# Substitutions in a nanobody against a Flavobacteriaceae Hpt domain-containing protein

Target: MDEVPNLDYICKLSAGNVTIKNKLINILKEEFPQDVINYHRKINNNELIEASQNVHKIKHKIMILGLVEDYNLSIKHELSLKENNIFFKEDFEIILKKISDYIIKIQE

Starting nanobody, numbered sequentially along the chain: QVQLQESGGGLVQAGGSLRLSCAASGRTFDIPMMAWFRQTPGKEREFVAAILWWSGSTLYADSVKGRLTISRGNAKNTVSLQMNVLKPDDTAVYYCAAAVVIDGELEQYWGQGTQVTVSS

Every structure and outcome here is a computed prediction, not a laboratory measurement.

## Mutant 1

Imagine a nanobody that differs from the starting design only by Trp54→Ala/Gly104→Thr. How would its affinity compare? It is predicted to be higher, so this mutant becomes the parent.

In CDR2, Trp54 hydrogen-bonds to the target's Glu31 and rests against His60, Lys61 and Ile64. Ala54 touches target Lys57 instead, while binder Ser55 takes up bonding to Glu31. In CDR3, Thr104 settles against target Val68, which glycine only grazed. Either substitution could be responsible.

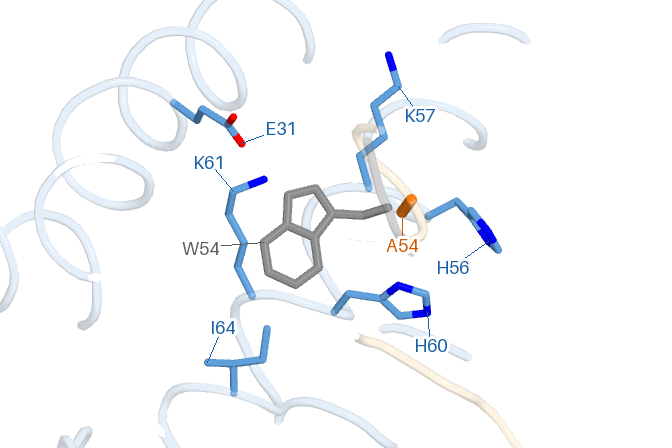
Trp54→Ala near target Glu31, Lys57 and His60, with the old side chain gray, the new one orange and target residues blue. Each close-up shows one of several predicted models, with close polar atoms joined by dashes; some don't hold up in repeat predictions, and the text doesn't count them.

## Mutant 2

How does Asp30→His/Ile31→Lys fare against the parent? It fares worse in the prediction.

In CDR1, His30 keeps aspartate's hydrogen bond to target Tyr71 and reaches Ile75, but lets go of His60. Position 31 only brushes His60 with either residue. With target Lys59 nearby, removing an acid and adding a base may be unfavorable.

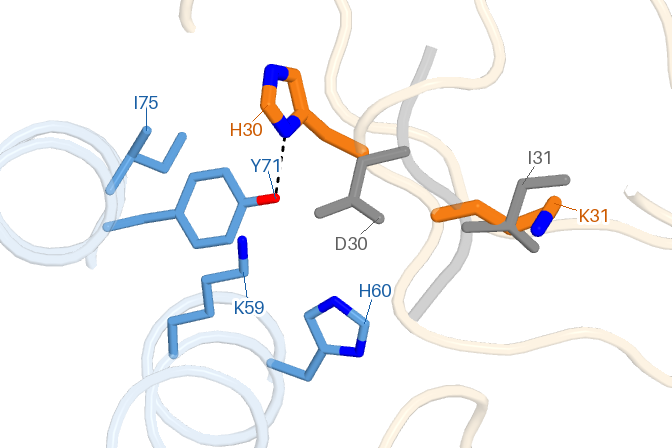
Asp30→His/Ile31→Lys beside target Lys59, His60, Tyr71 and Ile75.

## Mutant 3

Should Pro32→Thr/Leu106→Ile be avoided? Yes, predicted binding drops sharply.

Pro32 in CDR1 lies against the target's His60 and Ile64, and the more polar threonine keeps only His60. Ile106 in CDR3 retains leucine's partners, target Tyr9 and Met63, although binder Gln108 loses its hydrogen bond to Tyr9. Poorer nonpolar cover of Ile64 may contribute.

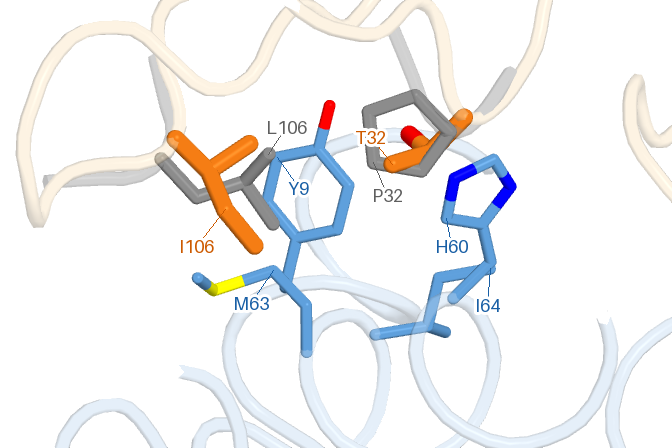
Pro32→Thr/Leu106→Ile with target Tyr9, His60, Met63 and Ile64.

## Mutant 4

Does Asp30→Glu/Ser57→Leu improve binding, or is it a liability? It is modelled as a serious liability.

Glu30 trades the hydrogen bond to target Tyr71 for a salt bridge with Lys59. In CDR2, Ser57 donates a hydrogen bond to target Glu31, whereas leucine can only lean on that acid. A greasy group against a carboxylate is a plausible cost.

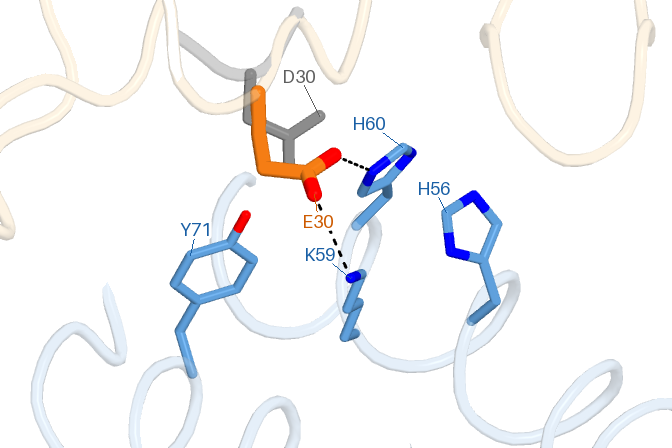
Asp30→Glu among target Lys59, His60 and Tyr71.

## Mutant 5

Is Ile31→Leu/Pro32→Ile/Leu59→Ile a tighter or a looser binder than the parent? Tighter, by prediction, and all three substitutions carry forward.

Ile59 in CDR2 adds target Ile20 to leucine's partners, Lys23, Leu24 and Ile27. Ile32 keeps proline's contacts, and Leu31 stays peripheral. Binder Glu105 and the Leu106 backbone gain hydrogen bonds to target Tyr9, while Ser55 loses its bond to target Glu31. Broader hydrophobic packing may help, but no substitution is isolated.

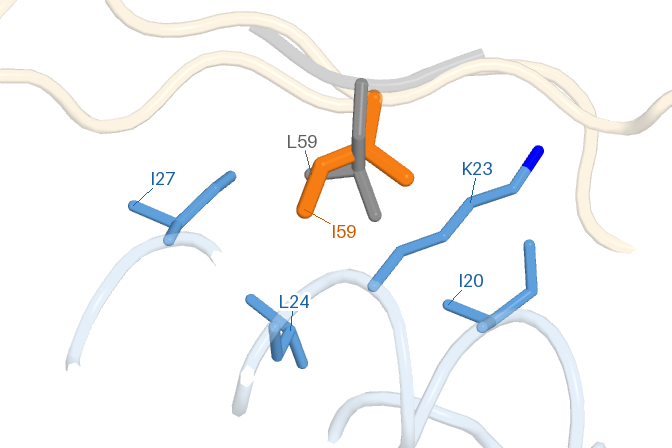
Leu59→Ile against target Ile20, Lys23, Leu24 and Ile27.

## Mutant 6

Suppose the new parent receives Ile59→Met/Leu106→Phe. What happens to affinity? It is expected to fall.

Met59 loses target Ile20, and the backbone of binder Tyr60 no longer bonds to target Lys23. Phe106 reaches the target's Leu13 and Met63 but forfeits the backbone hydrogen bond to Tyr9. The extra nonpolar contact apparently cannot repay these losses.

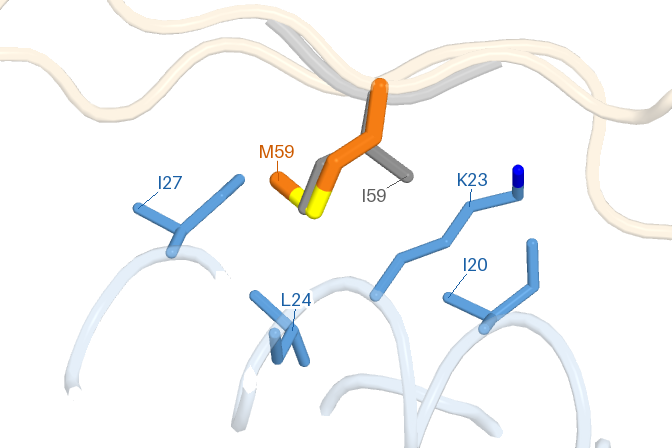
Ile59→Met with target Ile20, Lys23, Leu24 and Ile27.

## Mutant 7

How does Ala54→Thr/Ser57→Tyr/Ile59→Leu compare with the parent? It is computed to fare much worse.

Thr54 only skims the target's Lys57 and His60, where alanine sat snugly. Tyr57 lies against target Ile27 and Glu31 without serine's hydrogen bond, and Leu59 gives up target Ile20. With three CDR2 positions changed together, the blame cannot be divided.

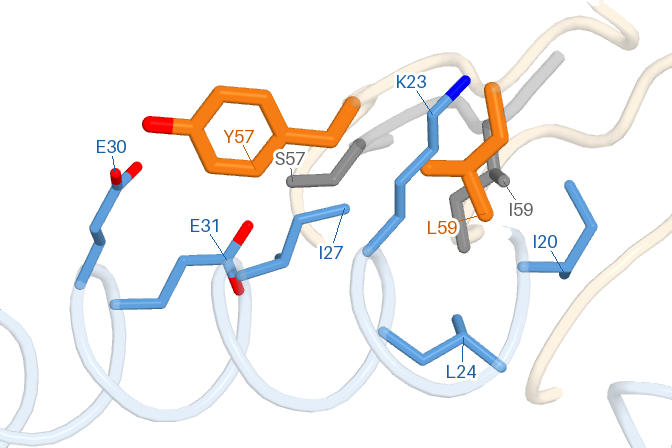
Ser57→Tyr/Ile59→Leu along target Ile20, Lys23, Ile27 and Glu31.

## Mutant 8

Is Asp30→Glu/Ser55→Thr something to avoid? Not necessarily: it is predicted to be neutral, and the parent stays.

Glu30 keeps the hydrogen bond to target Tyr71, adds one to His60 and forms a salt bridge with Lys59. Thr55 meets target Lys57, where serine had little contact. More contacts, then, need not mean a better design. Glutamate's tolerance here suggests that Leu57 was the trouble in mutant 4, although that parent differed.

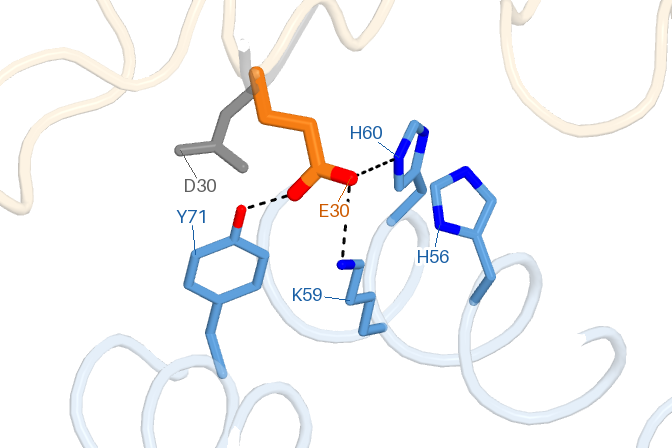
Asp30→Glu beside target His56, Lys59, His60 and Tyr71.

## Mutant 9

Is Asp30→Ser/Ser57→His/Ile59→Phe a help or a liability? The prediction makes it a major liability.

Ser30 lacks the negative charge and bonds to target His60 instead of Tyr71. Phe59 misses target Ile20, and binder residues 105 and 106 lose their hydrogen bonds to target Tyr9. His57 still bonds to target Glu31, so preserving that interaction does not rescue this combination.

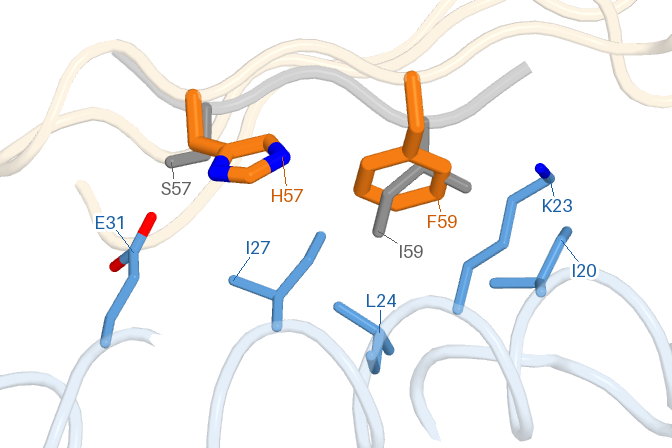
Ser57→His/Ile59→Phe near target Ile20, Leu24, Ile27 and Glu31.

## Mutant 10

Does Leu52→Ile/Leu106→Met bind more tightly or more loosely? Much more loosely, as modelled.

In CDR2, Ile52 makes firm contact with target Ile64, which leucine only approached. Met106 adds target Met63 but loses the backbone bond to Tyr9. Binder Glu105 and Tyr60 also lose their hydrogen bonds, to target Tyr9 and Lys23 respectively. Those polar losses may outweigh the new packing.

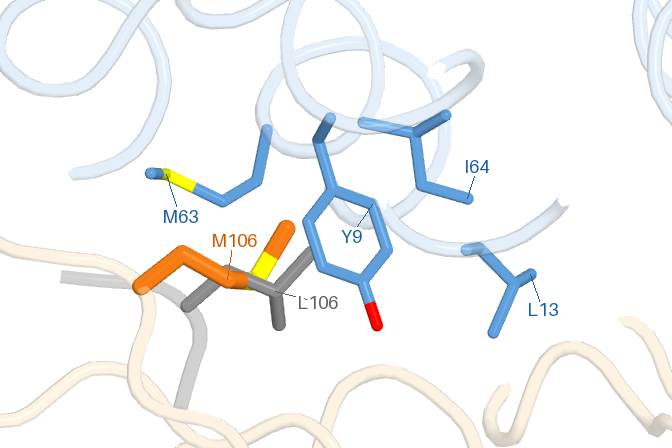
Leu106→Met among target Tyr9, Leu13, Met63 and Ile64.

## Mutant 11

Picture the parent with Ile32→Leu/Ser57→Tyr/Leu106→Pro. Where does its affinity stand? It is predicted to be far lower.

Leu32 shifts from target Ile64 to Met63, and Tyr57 again fails to hydrogen-bond to target Glu31. Pro106 touches the target's Tyr9 and Met63, but the backbone bond to Tyr9 is gone. Proline lacks an amide hydrogen and restricts the backbone, which may disturb CDR3.

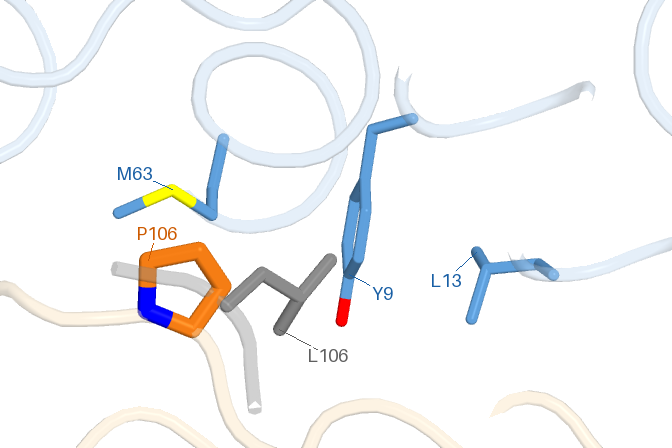
Leu106→Pro beside target Tyr9, Leu13 and Met63.

## Mutant 12

How does Ile32→Gln/Ser57→Lys do against the target? Far worse than the parent, the prediction says.

Lys57 turns serine's hydrogen bond with target Glu31 into a salt bridge, and Gln32 gains a hydrogen bond to target His60. However, Gln32 abandons target Ile64, and binder residues 105 and 106 stop bonding to Tyr9. Every replacement for Ser57 so far has been larger, so size may matter more than charge, though none came alone.

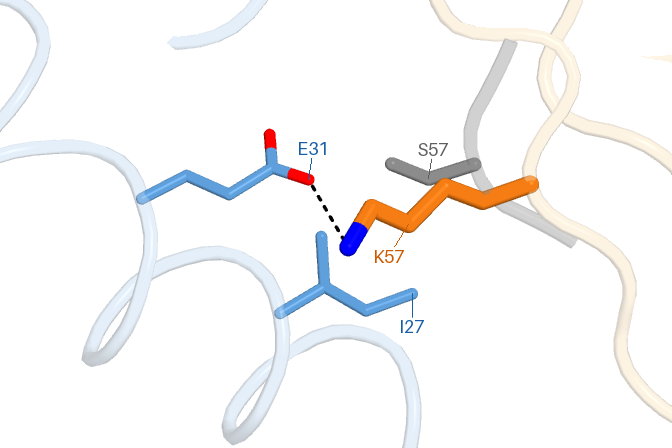
Ser57→Lys next to target Ile27 and Glu31.

## Mutant 13

Should we steer clear of Ala54→Glu/Glu105→Asp? Yes, computed binding drops.

Glu54 keeps target His60 but moves from Lys57 to His56, forming no salt bridge despite the basic neighborhood. In CDR3, Asp105 loses glutamate's hydrogen bond to target Tyr9, perhaps because it is shorter.

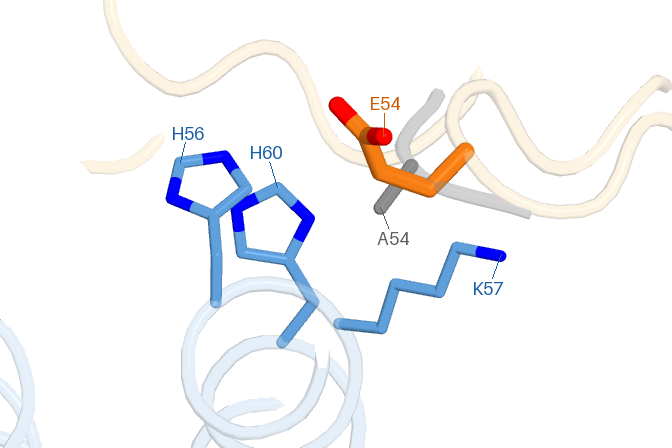
Ala54→Glu facing target His56, Lys57 and His60.

## Mutant 14

Is Ala54→Ile/Ser55→Asn an improvement or a liability? It is expected to be a severe liability.

Ile54 keeps alanine's partners, target Lys57 and His60, and Asn55 gains a hydrogen bond to target Glu31. The losses lie elsewhere: binder Ile32 leaves target Ile64, Ser57 leaves Ile27, and the Leu106 backbone releases Tyr9. Added bulk in CDR2 may nudge the nanobody out of place.

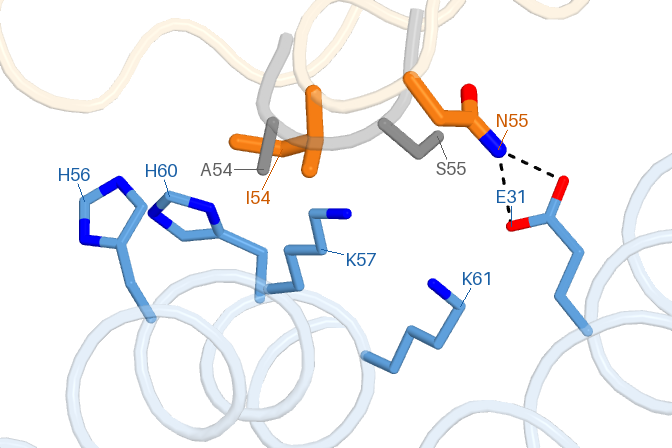
Ala54→Ile/Ser55→Asn with target Glu31, Lys57, His60 and Lys61.

## Mutant 15

Relative to the parent, is Leu31→Ile/Leu52→Tyr tighter or looser? It is predicted to be tighter and becomes the new parent.

Leu52 hardly reaches the target. Tyr52 fits against the target's Leu24, Ile27, Leu28 and Ile64 and hydrogen-bonds to the Leu24 backbone, suggesting that it fills a vacant hydrophobic pocket. Position 31, back to its starting residue, remains marginal, so tyrosine is the likelier cause, though not tested alone. Binder residues 105 and 106 lose their bonds to target Tyr9, which are evidently dispensable here.

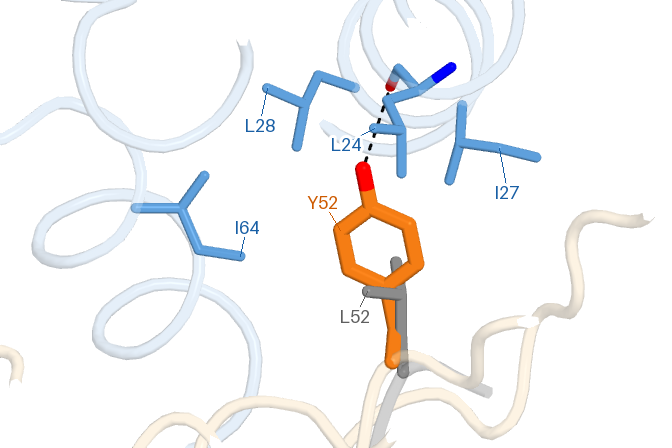
Leu52→Tyr among target Leu24, Ile27, Leu28 and Ile64.

## Mutant 16

Imagine adding Ser57→Asp/Glu105→Ile to this parent. How would affinity compare? It is modelled as much lower.

Asp57 still touches target Ile27, but it replaces the hydrogen bond to Glu31 with a close approach of like charges. Position 105 goes from grazing target Met63 to no stable contact. Repulsion between the acids is the more obvious explanation.

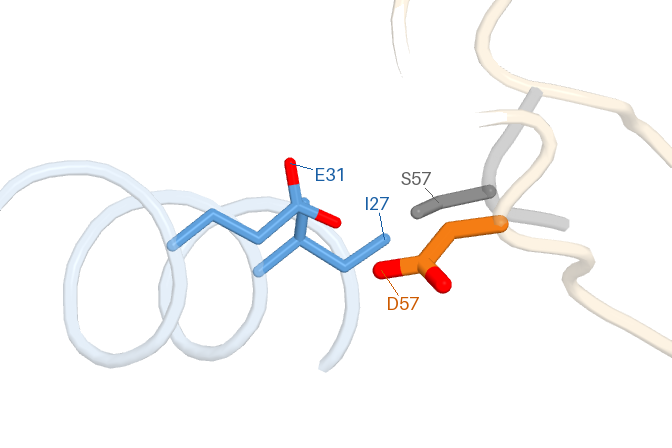
Ser57→Asp beside target Ile27 and Glu31.

## Mutant 17

How does Trp53→Tyr/Ala99→Leu fare? Worse than the parent, by prediction.

In CDR2, Tyr53 loses tryptophan's faint contact with target His60. In CDR3, Leu99 touches target Leu13 instead of Tyr9. Binder Phe37 meanwhile leaves Leu13, Gln108 stops bonding to Tyr9, and Tyr52 leaves target Ile64. The larger residue at 99 may crowd its neighbors.

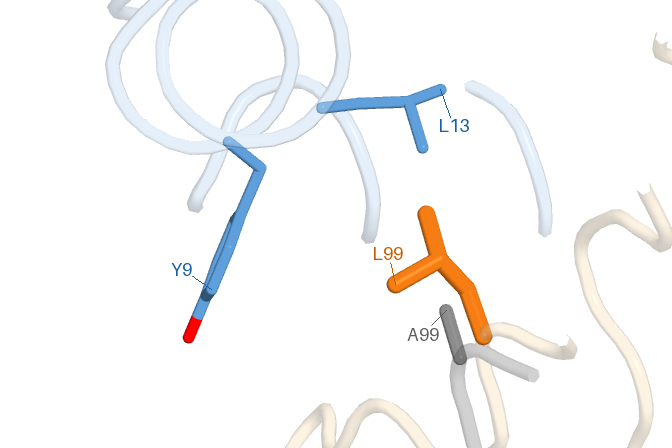
Ala99→Leu near target Tyr9 and Leu13.

## Mutant 18

Is Ser55→Arg/Leu106→Ala best avoided? Yes, predicted binding falls steeply.

Arg55 gives up serine's hydrogen bond to target Glu31 and forms a salt bridge with Asp35, but comes close to the positive Lys61. Ala106 keeps target Met63 and loses Tyr9. Repulsion and reduced packing could both contribute.

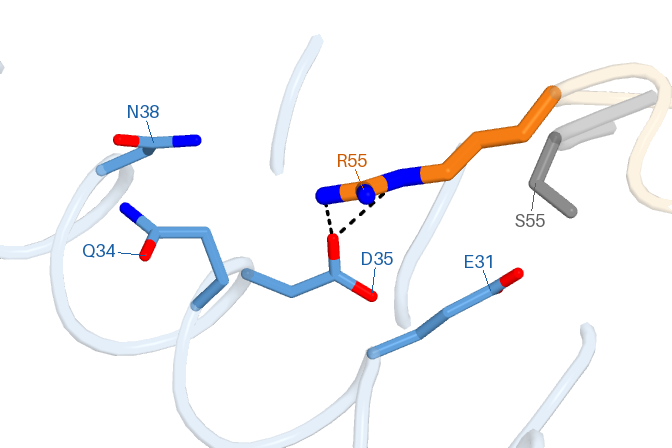
Ser55→Arg with target Glu31, Gln34, Asp35 and Asn38.

## Mutant 19

Does Ile59→Glu/Thr104→Met help binding or hinder it? It is computed to hinder it, and the parent stays.

Glu59 forms a salt bridge with target Lys23 but surrenders Leu24 and Ile27. Met104 settles on the target's Val68, Tyr71 and Asn72, where threonine had little purchase. Binder Met33 and Phe37 both lose target Leu13. The gains seem not to cover the lost hydrophobic packing.

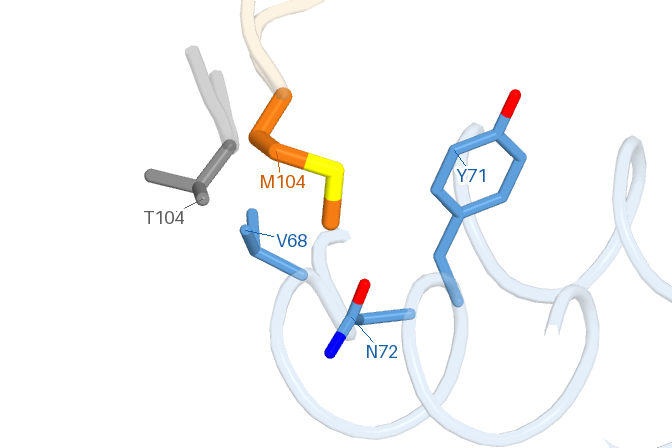
Thr104→Met against target Val68, Tyr71 and Asn72.

## What the target wants

The best design is mutant 15, which carries Pro32→Ile/Leu52→Tyr/Trp54→Ala/Leu59→Ile/Gly104→Thr and is predicted to bind far better than the starting nanobody.

Final sequence: QVQLQESGGGLVQAGGSLRLSCAASGRTFDIIMMAWFRQTPGKEREFVAAIYWASGSTIYADSVKGRLTISRGNAKNTVSLQMNVLKPDDTAVYYCAAAVVIDTELEQYWGQGTQVTVSS

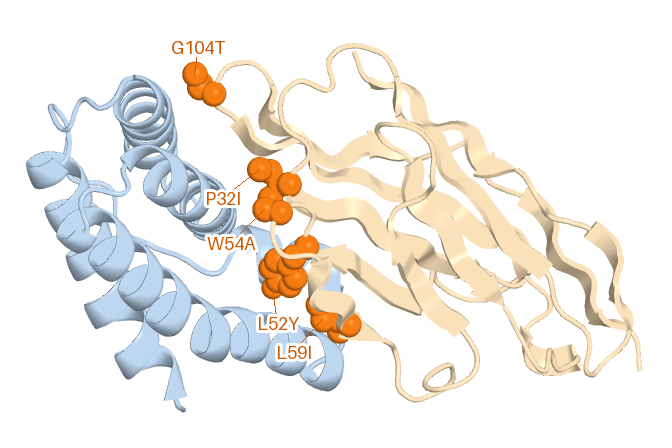
The final complex, target pale blue and binder pale orange, with side chains that differ from the start as orange spheres.

The predictions favor nonpolar cover of the target's helices, though substitutions always came in groups, so each preference is an inference. Binder Tyr52 supplies a ring and a hydroxyl at target Leu24, Ile27, Leu28 and Ile64, with branched Ile59 alongside. Binder Ile32 covers target His60 and Ile64, Leu106 covers Tyr9 and Met63, and Met33 and Phe37 meet Leu13.

Around this packing, they favor an acid at binder position 30, near target Lys59, His60 and Tyr71, and small hydroxyl side chains at 55 and 57, facing target Glu31. Alanine suits 54 and 99. Binder Tyr60 and Asp62 hold target Lys23, and Gln108 bonds to Tyr9.

They disfavor bulk at binder positions 54 and 57, polar residues at 32, an acid at 57, arginine at 55, and every tested replacement for Leu106. Be wary of a new salt bridge that costs hydrophobic packing or a snug fit.